The patch that this binder covered lies where a group of helices meets a pair of beta strands, and it mixes hydrophobic side chains with polar and charged ones. It belongs to a Legionella protein, the H3 lysine-79 specific histone-lysine N-methyltransferase. All the structures and outcomes here were computed, and none was checked by experiment.

The target, possibly one domain of the protein: MASYWRIKRWHHALAIQSHLPVFNNLYHDINGYQLSRQARATHDGLEFIYGEIEFLSFIALLSLTKPDKNTLFYDLGSGTGKAVLACTMVYSVHKAVGIEYFPALHHCAQKQAQQLAQQPAYAQQSKAIEFIRNDFFNEPLIHATLIFINATTLFGNTWERLVAHLESQAKQATIITTSKALHSPYFKISHQTQVSMSWGIVWAYIHIPVATLTKQLENIE

The starting design, a 65-residue minibinder with three helices: DSEDDVFEAYEEDLQQFARDVEKAGDDEEIRRVAEEFMRYLKDNLSSEEFVRFVLMAILIIAERL

Folding the sequences together gives this model.
Amino acid sequence: MASYWRIKRWHHALAIQSHLPVFNNLYHDINGYQLSRQARATHDGLEFIYGEIEFLSFIALLSLTKPDKNTLFYDLGSGTGKAVLACTMVYSVHKAVGIEYFPALHHCAQKQAQQLAQQPAYAQQSKAIEFIRNDFFNEPLIHATLIFINATTLFGNTWERLVAHLESQAKQATIITTSKALHSPYFKISHQTQVSMSWGIVWAYIHIPVATLTKQLENIE
Amino acid sequence: DSEDDVFEAYEEDLQQFARDVEKAGDDEEIRRVAEEFMRYLKDNLSSEEFVRFVLMAILIIAERL
């Protein structure tokens, strides 16, 4: 009961209800599934595997990591940019970076960021947004503090390669995944919960660096 | 006002869910209770109503797991 009322006050304090209509208006004419399907049909044939996390589910996950002005947020496989925009609409982070391989998705994300920047209430927050068209294996992650990965389309060897990459370049970061948990000696799951995707309900996992967990426990004393 | 009425209609269910999660004896029981409640919400609410309540359910689950 005490947790319920604290969570209810959090929801009100973040003004989430004022952000949601603006977010929905930005994306109401955007079909991310169709864009992904068309882009992937010429590359890997996984055109029917696509999903986007719902705005409130994503913000709930982010709230558990306590983003602030020092947060360097990275979305690996940022698609049409929804997570990057939601992050910057609700939180004052230092930077929010989206990395997307497929040009059609990347260009959609840039267009949505430009539209957000034209709204006076979000013009300042929008300055923190950067979208990069690249393979995220080729981008440096050593400065990231918070990483989001929608792992739905990452199977087998690609998922294993990403885990190794994160262990090599992102041991300092808090990592949020959907559908799959990281199994690594360098990270510990701090939270797990269900989230709503565009197509259904899946598990999501928040992983913190083992070194960060040790430091937090020392600070309690 | 109509949004407040929908929230009130399911607020008792949310409070009962929070109590059920608090009473759960282990993590596997919490996961099962959470899966049942999220399914209940999805089955009984419109998609727009479900999105409004999912935040609270997500945070209640995450506070325990």

Each step changed the incumbent, the best design so far, and was judged against it.

Step 1 tried A62G, and predicted binding was weaker. Ala62, on the binder's third helix, had rested against the target's Leu64 and Thr193. With glycine, the complex could not be modelled reliably. Losing the methyl group may have cost both packing and helix stability.

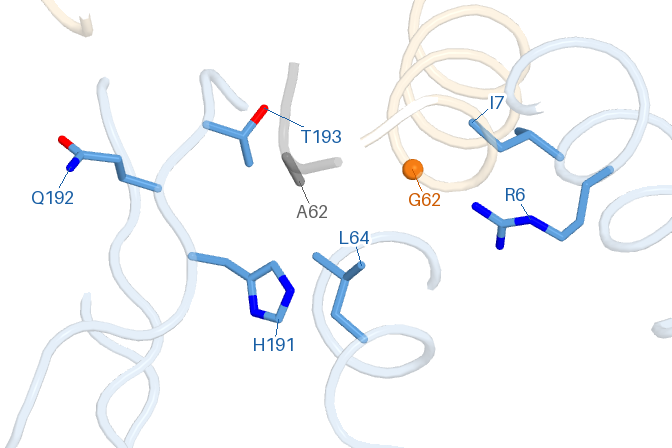
A62G overlaid on the earlier pose near target Leu64 and Thr193, with the old side chain gray, the new one orange and target residues blue. In every panel, a dashed line is a polar contact in that particular model; the text goes by what most predictions agree on, which may be fewer bonds.

Step 2, L59E, was predicted to impair binding. Leu59, on the same helix, had sat among the target's Ile7, Trp10, Ala60 and Leu64. The variant had no dependable pose, but a charge is probably costly in such greasy surroundings.

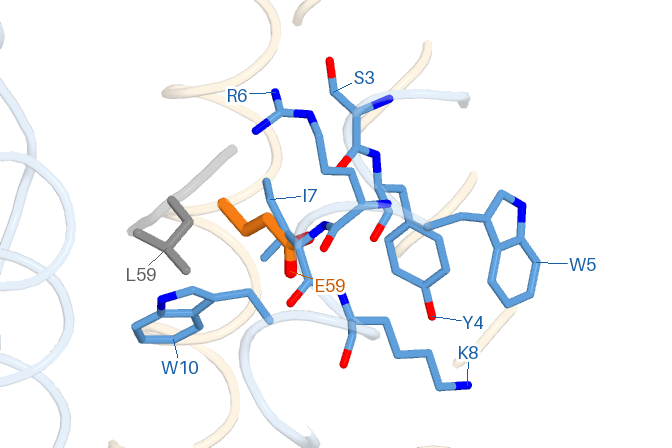
L59E overlaid on the earlier pose, near target Ile7 and Trp10.

Step 3 paired R19I with A62E and underperformed in silico. Arg19, on the binder's first helix, had touched the target's Met1, while Ala62 lay against its Leu64 and Thr193. The variant's placement was uncertain. Glutamate beside a leucine seemed a plausible cause, though the two changes could not be separated.

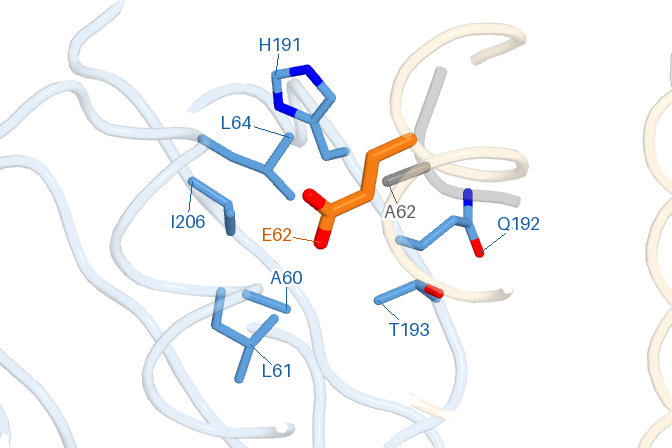
A62E overlaid on the earlier pose, near target Leu64, His191 and Thr193.

In step 4, with D4A, F7Y, S47Y and V51L, the modelled interaction got stronger. On the first helix, Phe7 had leaned on the target's Lys8, whereas Tyr7 hydrogen-bonded to its His11. On the third, Ser47 had made no lasting contact, but Tyr47 reached the target's Glu54 and hydrogen-bonded to it. Leu51 only grazed the target's Leu56, which Val51 had packed against, and position 4 had no stable contact either way. The tyrosine hydroxyls may explain the gain, although neither was tested alone. All four changes entered the incumbent.

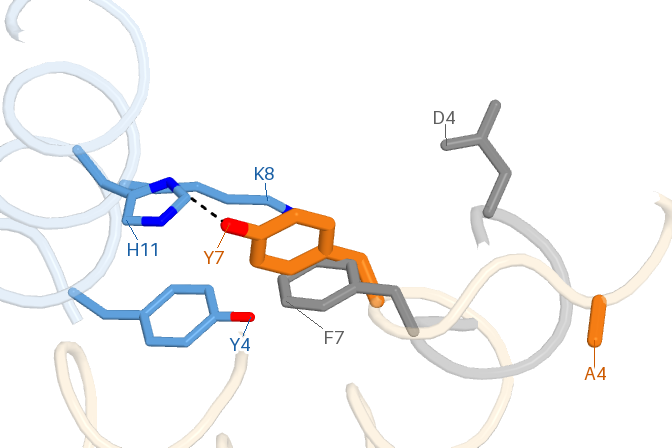
F7Y and D4A, with target Tyr4, Lys8 and His11.

Step 5 combined R31W and L59T, and the variant was predicted to bind far worse. Arg31, on the binder's second helix, had hydrogen-bonded to the target's Gln192 and lain against its Trp203. No trustworthy pose emerged. Tryptophan may have been unable to play both roles, and threonine would offer less hydrophobic surface than Leu59.

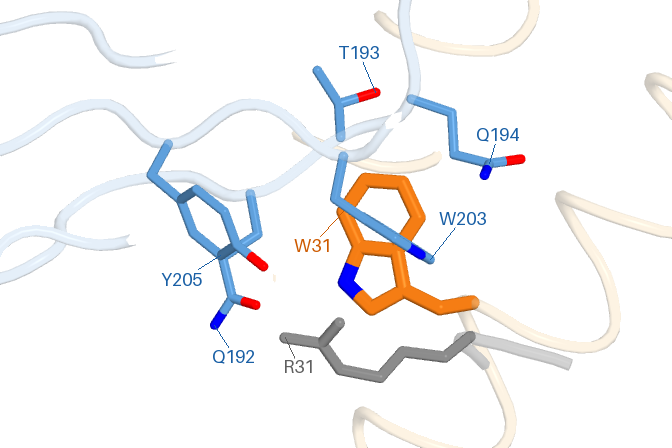
R31W overlaid on the earlier pose, near target Gln192 and Trp203.

Step 6 brought K42G, R52K, M56E and A62S, and predicted binding was much weaker. The binder's Lys42 had touched the target's Ile201, Met56 had covered its Tyr4, Ile7 and Lys8, and Arg52 had only brushed the surface. With Ala62 also replaced, several nonpolar contacts were altered at once. The pose became unreliable, and no single change could be blamed.

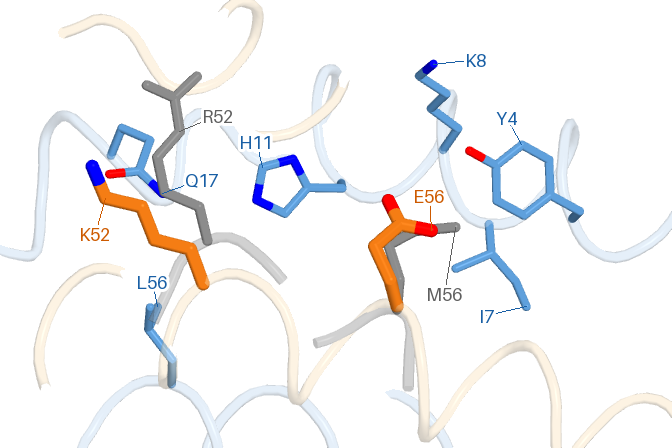
M56E and R52K overlaid on the earlier pose, near target Tyr4, Ile7, Lys8 and His11.

With Y7F and A62M, step 7 underperformed badly in silico. Phenylalanine removed the hydroxyl that had bonded to the target's His11, and methionine put a long side chain by its Leu64 and Thr193. The binder's position became uncertain. Because the starting design had docked with Phe7, crowding at position 62 was the likelier cause.

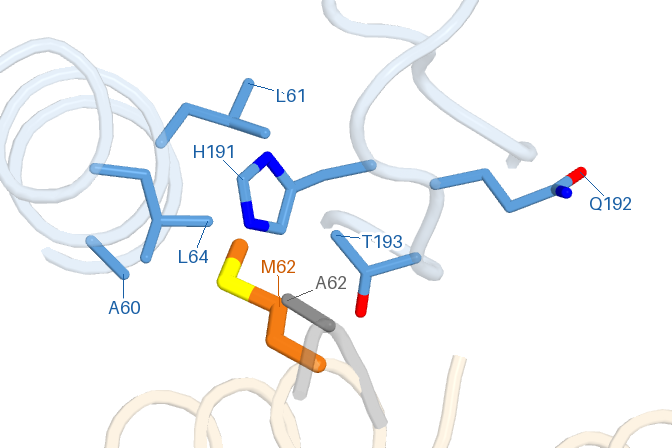
A62M, with target Leu61, Leu64 and Thr193.

Step 8 made R31M, K42T, L55F and M56V, and the modelled interaction got far weaker. All four positions had touched the target: Arg31 and Lys42 on its strands, Leu55 and Met56 on its helices. Without a reliable pose, their individual effects could not be read.

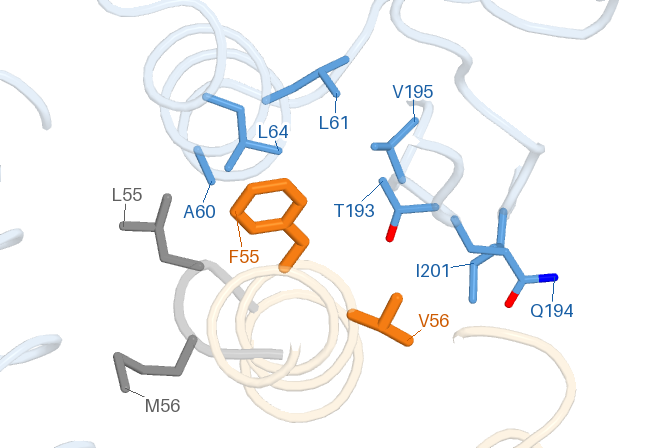
L55F and M56V, with target Ala60, Leu64, Val195 and Ile201.

Step 9 tried K42Q alone, which was predicted to impair binding severely. Lys42, on the second helix, had rested on the target's Ile201, and the glutamine variant could not be placed with confidence. Lysine's length or charge may have mattered, but this modest contact did not explain so large a loss.

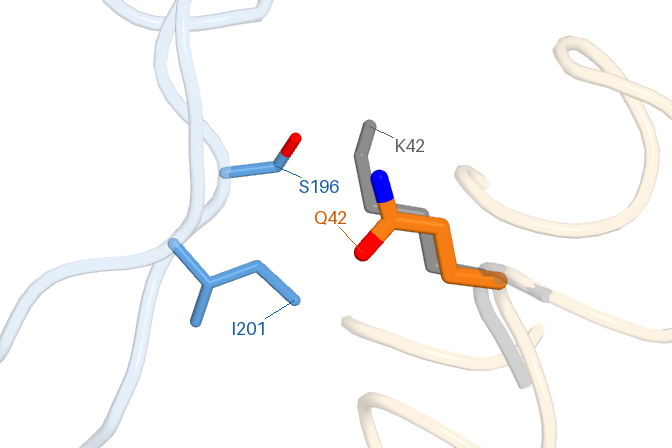
K42Q overlaid on the earlier pose, near target Ser196 and Ile201.

Step 10, L55F by itself, outperformed the incumbent in silico. Leu55, in the middle of the third helix, had touched the target's Trp10, His11, Ile16 and Ala60. Phenylalanine gave up His11, kept the rest and added the target's Leu56 and Ile59, so the ring probably filled this hydrophobic hollow more completely. Elsewhere, the binder's Tyr7 let go of His11, while its Arg19 and Glu22 regained the target's Met1. L55F was carried forward, and its success suggested that the trouble in step 8 involved the other changes.

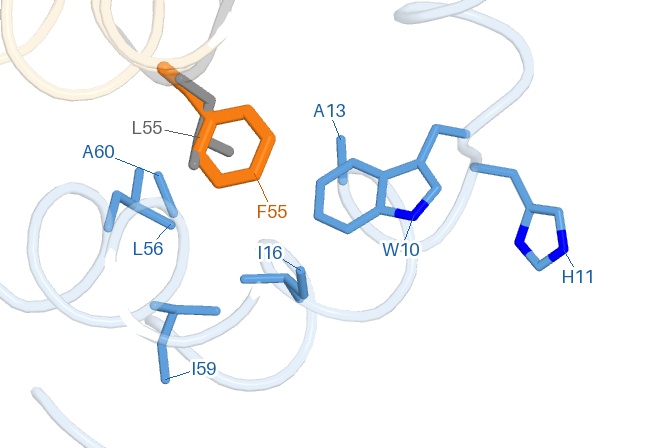
L55F, with target Trp10, Ile16, Leu56, Ile59 and Ala60.

After A34I in step 11, predicted binding was far weaker. Ala34, on the second helix, had just skimmed the target's Gln194 and Trp203, and isoleucine left no credible pose. What looked like spare room was probably too tight for a branched side chain.

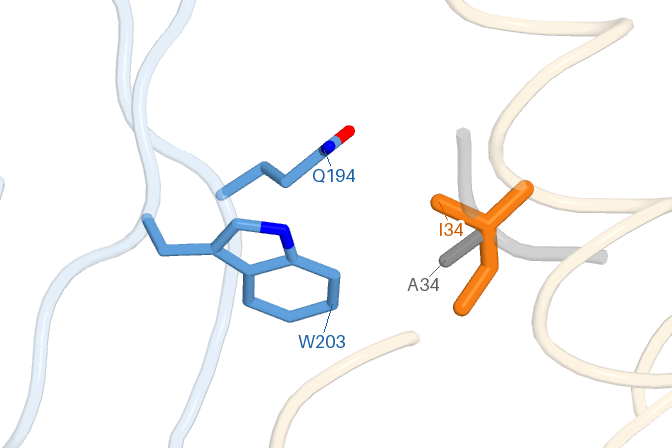
A34I, with target Gln194 and Trp203.

Step 12 introduced I61V, and the design was predicted to bind worse. Valine kept the third helix's contacts with the target's Thr193 and Trp203. The binder's Glu35 and Ile60 gained contacts with the target's Gln194 and Tyr4, respectively, while its Phe50 lost the target's Ile201. These shifts did not clearly explain the result, though valine, one carbon smaller, may have fitted less snugly.

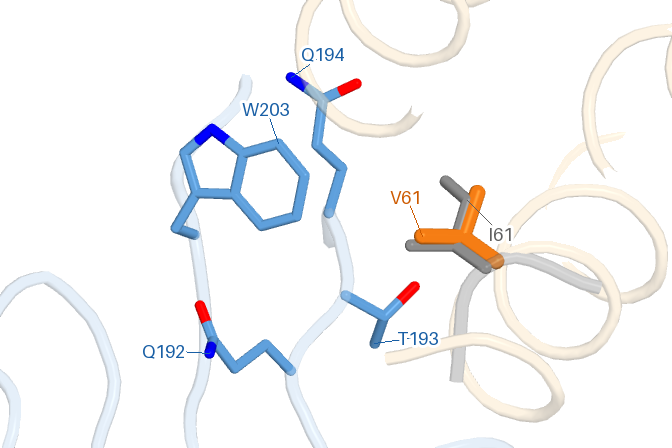
I61V, with target Thr193 and Trp203.

A62I, in step 13, made the modelled interaction much weaker. Where alanine had fitted against the target's Leu64 and Thr193, isoleucine gave no dependable arrangement. Since this change came alone and was still hydrophobic, it pointed to a limit on size.

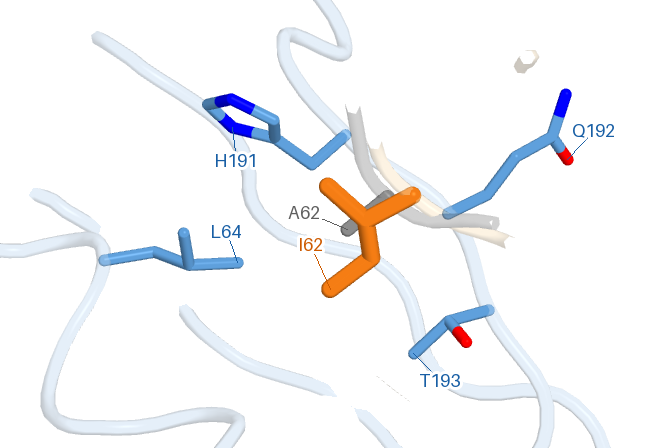
A62I, with target Leu64, His191, Gln192 and Thr193.

Step 14 tested R31L, which underperformed by a wide margin in silico. Leucine still lay against the target's Trp203 but could not make arginine's hydrogen bond to its Gln192. The binder's Ile61 also lost Trp203, and its Phe55 traded the target's Leu56 for Leu14. Arginine's polar tip appeared to help seat the binder, consistent with the losses when tryptophan or methionine replaced it alongside other changes.

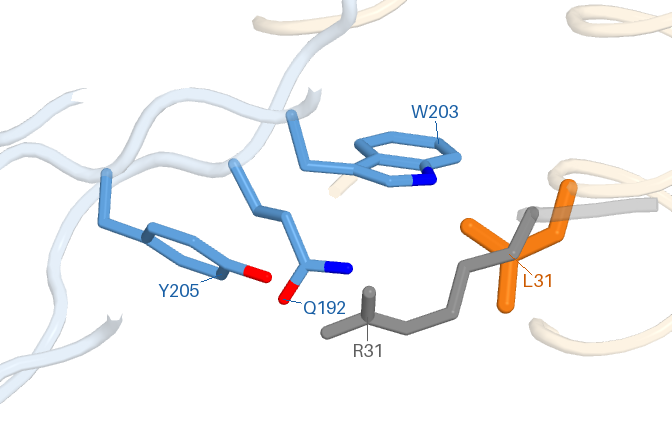
R31L, with target Gln192, Trp203 and Tyr205.

Step 15 joined E3L with D27E and was predicted to improve binding. Neither original residue had held a lasting contact. Leu3, on the first helix, now nestled against the target's Ala13 and Gln17, with a backbone hydrogen bond to the latter. Glu27, on the second helix and one carbon longer than aspartate, hydrogen-bonded to the target's Gln192. The pose shifted as well: the binder's Leu14 and Gln15 left the target's Tyr4, and its Glu22 left Met1. Either change could have driven the gain, and both were kept.

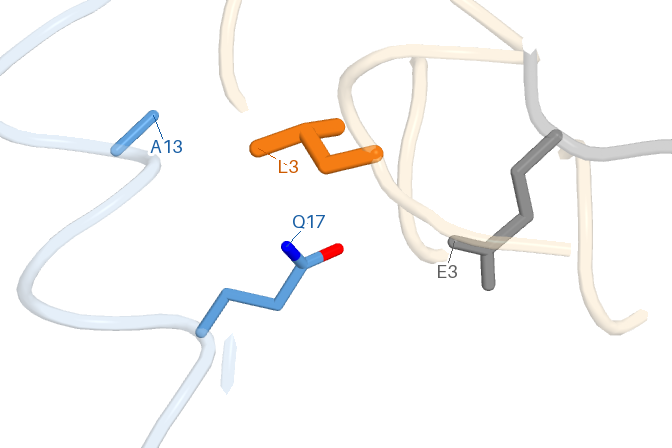
E3L, with the old binder overlaid on the new pose, near target Ala13 and Gln17.

Step 16 combined M56F and A62G, and predicted binding was essentially unchanged. In the shifted pose, the binder's Met56 had lain against the target's Arg9, whereas Phe56 met its Trp10 and Ala13. Gly62 only grazed the target's Leu64 and the nearby strand. The ring may have offset the lost methyl, or glycine may have cost less here than in step 1. The incumbent stayed.

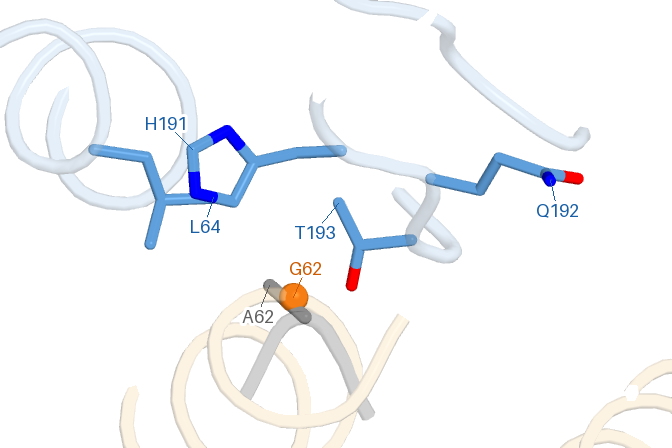
A62G, with target Leu64, His191, Gln192 and Thr193.

The best design was the one from step 15, carrying E3L, D4A, F7Y, D27E, S47Y, V51L and L55F. It had a confidently modelled interface and was predicted to bind far better than the start.

Its sequence: DSLADVYEAYEEDLQQFARDVEKAGDEEEIRRVAEEFMRYLKDNLSYEEFLRFVFMAILIIAERL

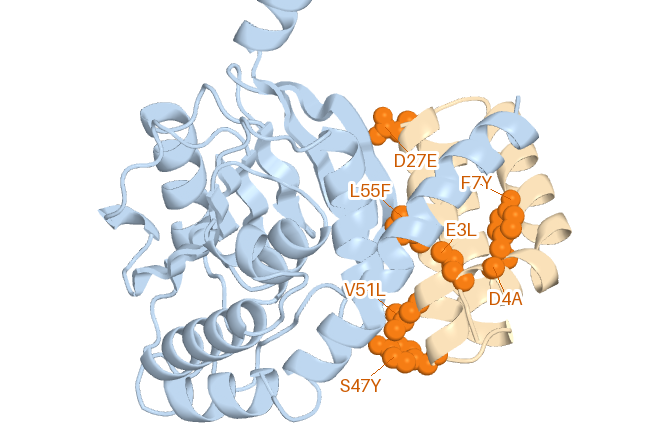
The whole final complex, with the target pale blue, the binder pale orange and side chains that differ from the start as orange spheres.

For this target, the predictions favored a hydrophobic third helix laid across both helices and strands. The binder's Phe55 supplied an aromatic ring for the target's Ile16, Leu56, Ile59 and Ala60, and Leu59 covered its Ala60 and Leu64. Full-sized Ile61 suited the target's Thr193 and Trp203, while Ile58, never varied, added packing and a backbone hydrogen bond to Thr193. Alanine was the safest choice at binder positions 34 and 62.

Around that core, the predictions favored long polar side chains, especially the binder's Arg31, which bridged the target's Gln192 and Trp203, and Lys42, for less clear reasons. With support only from grouped changes, they also favored Leu3 by the target's Ala13, Tyr7 by its Arg6 and Trp10, Glu27 by its Gln192 and Tyr47 by its Glu54. On the binder, they argued against bulk at 34 or 62, an acidic residue at 59, a shorter side chain at 61 and a purely hydrophobic one at 31.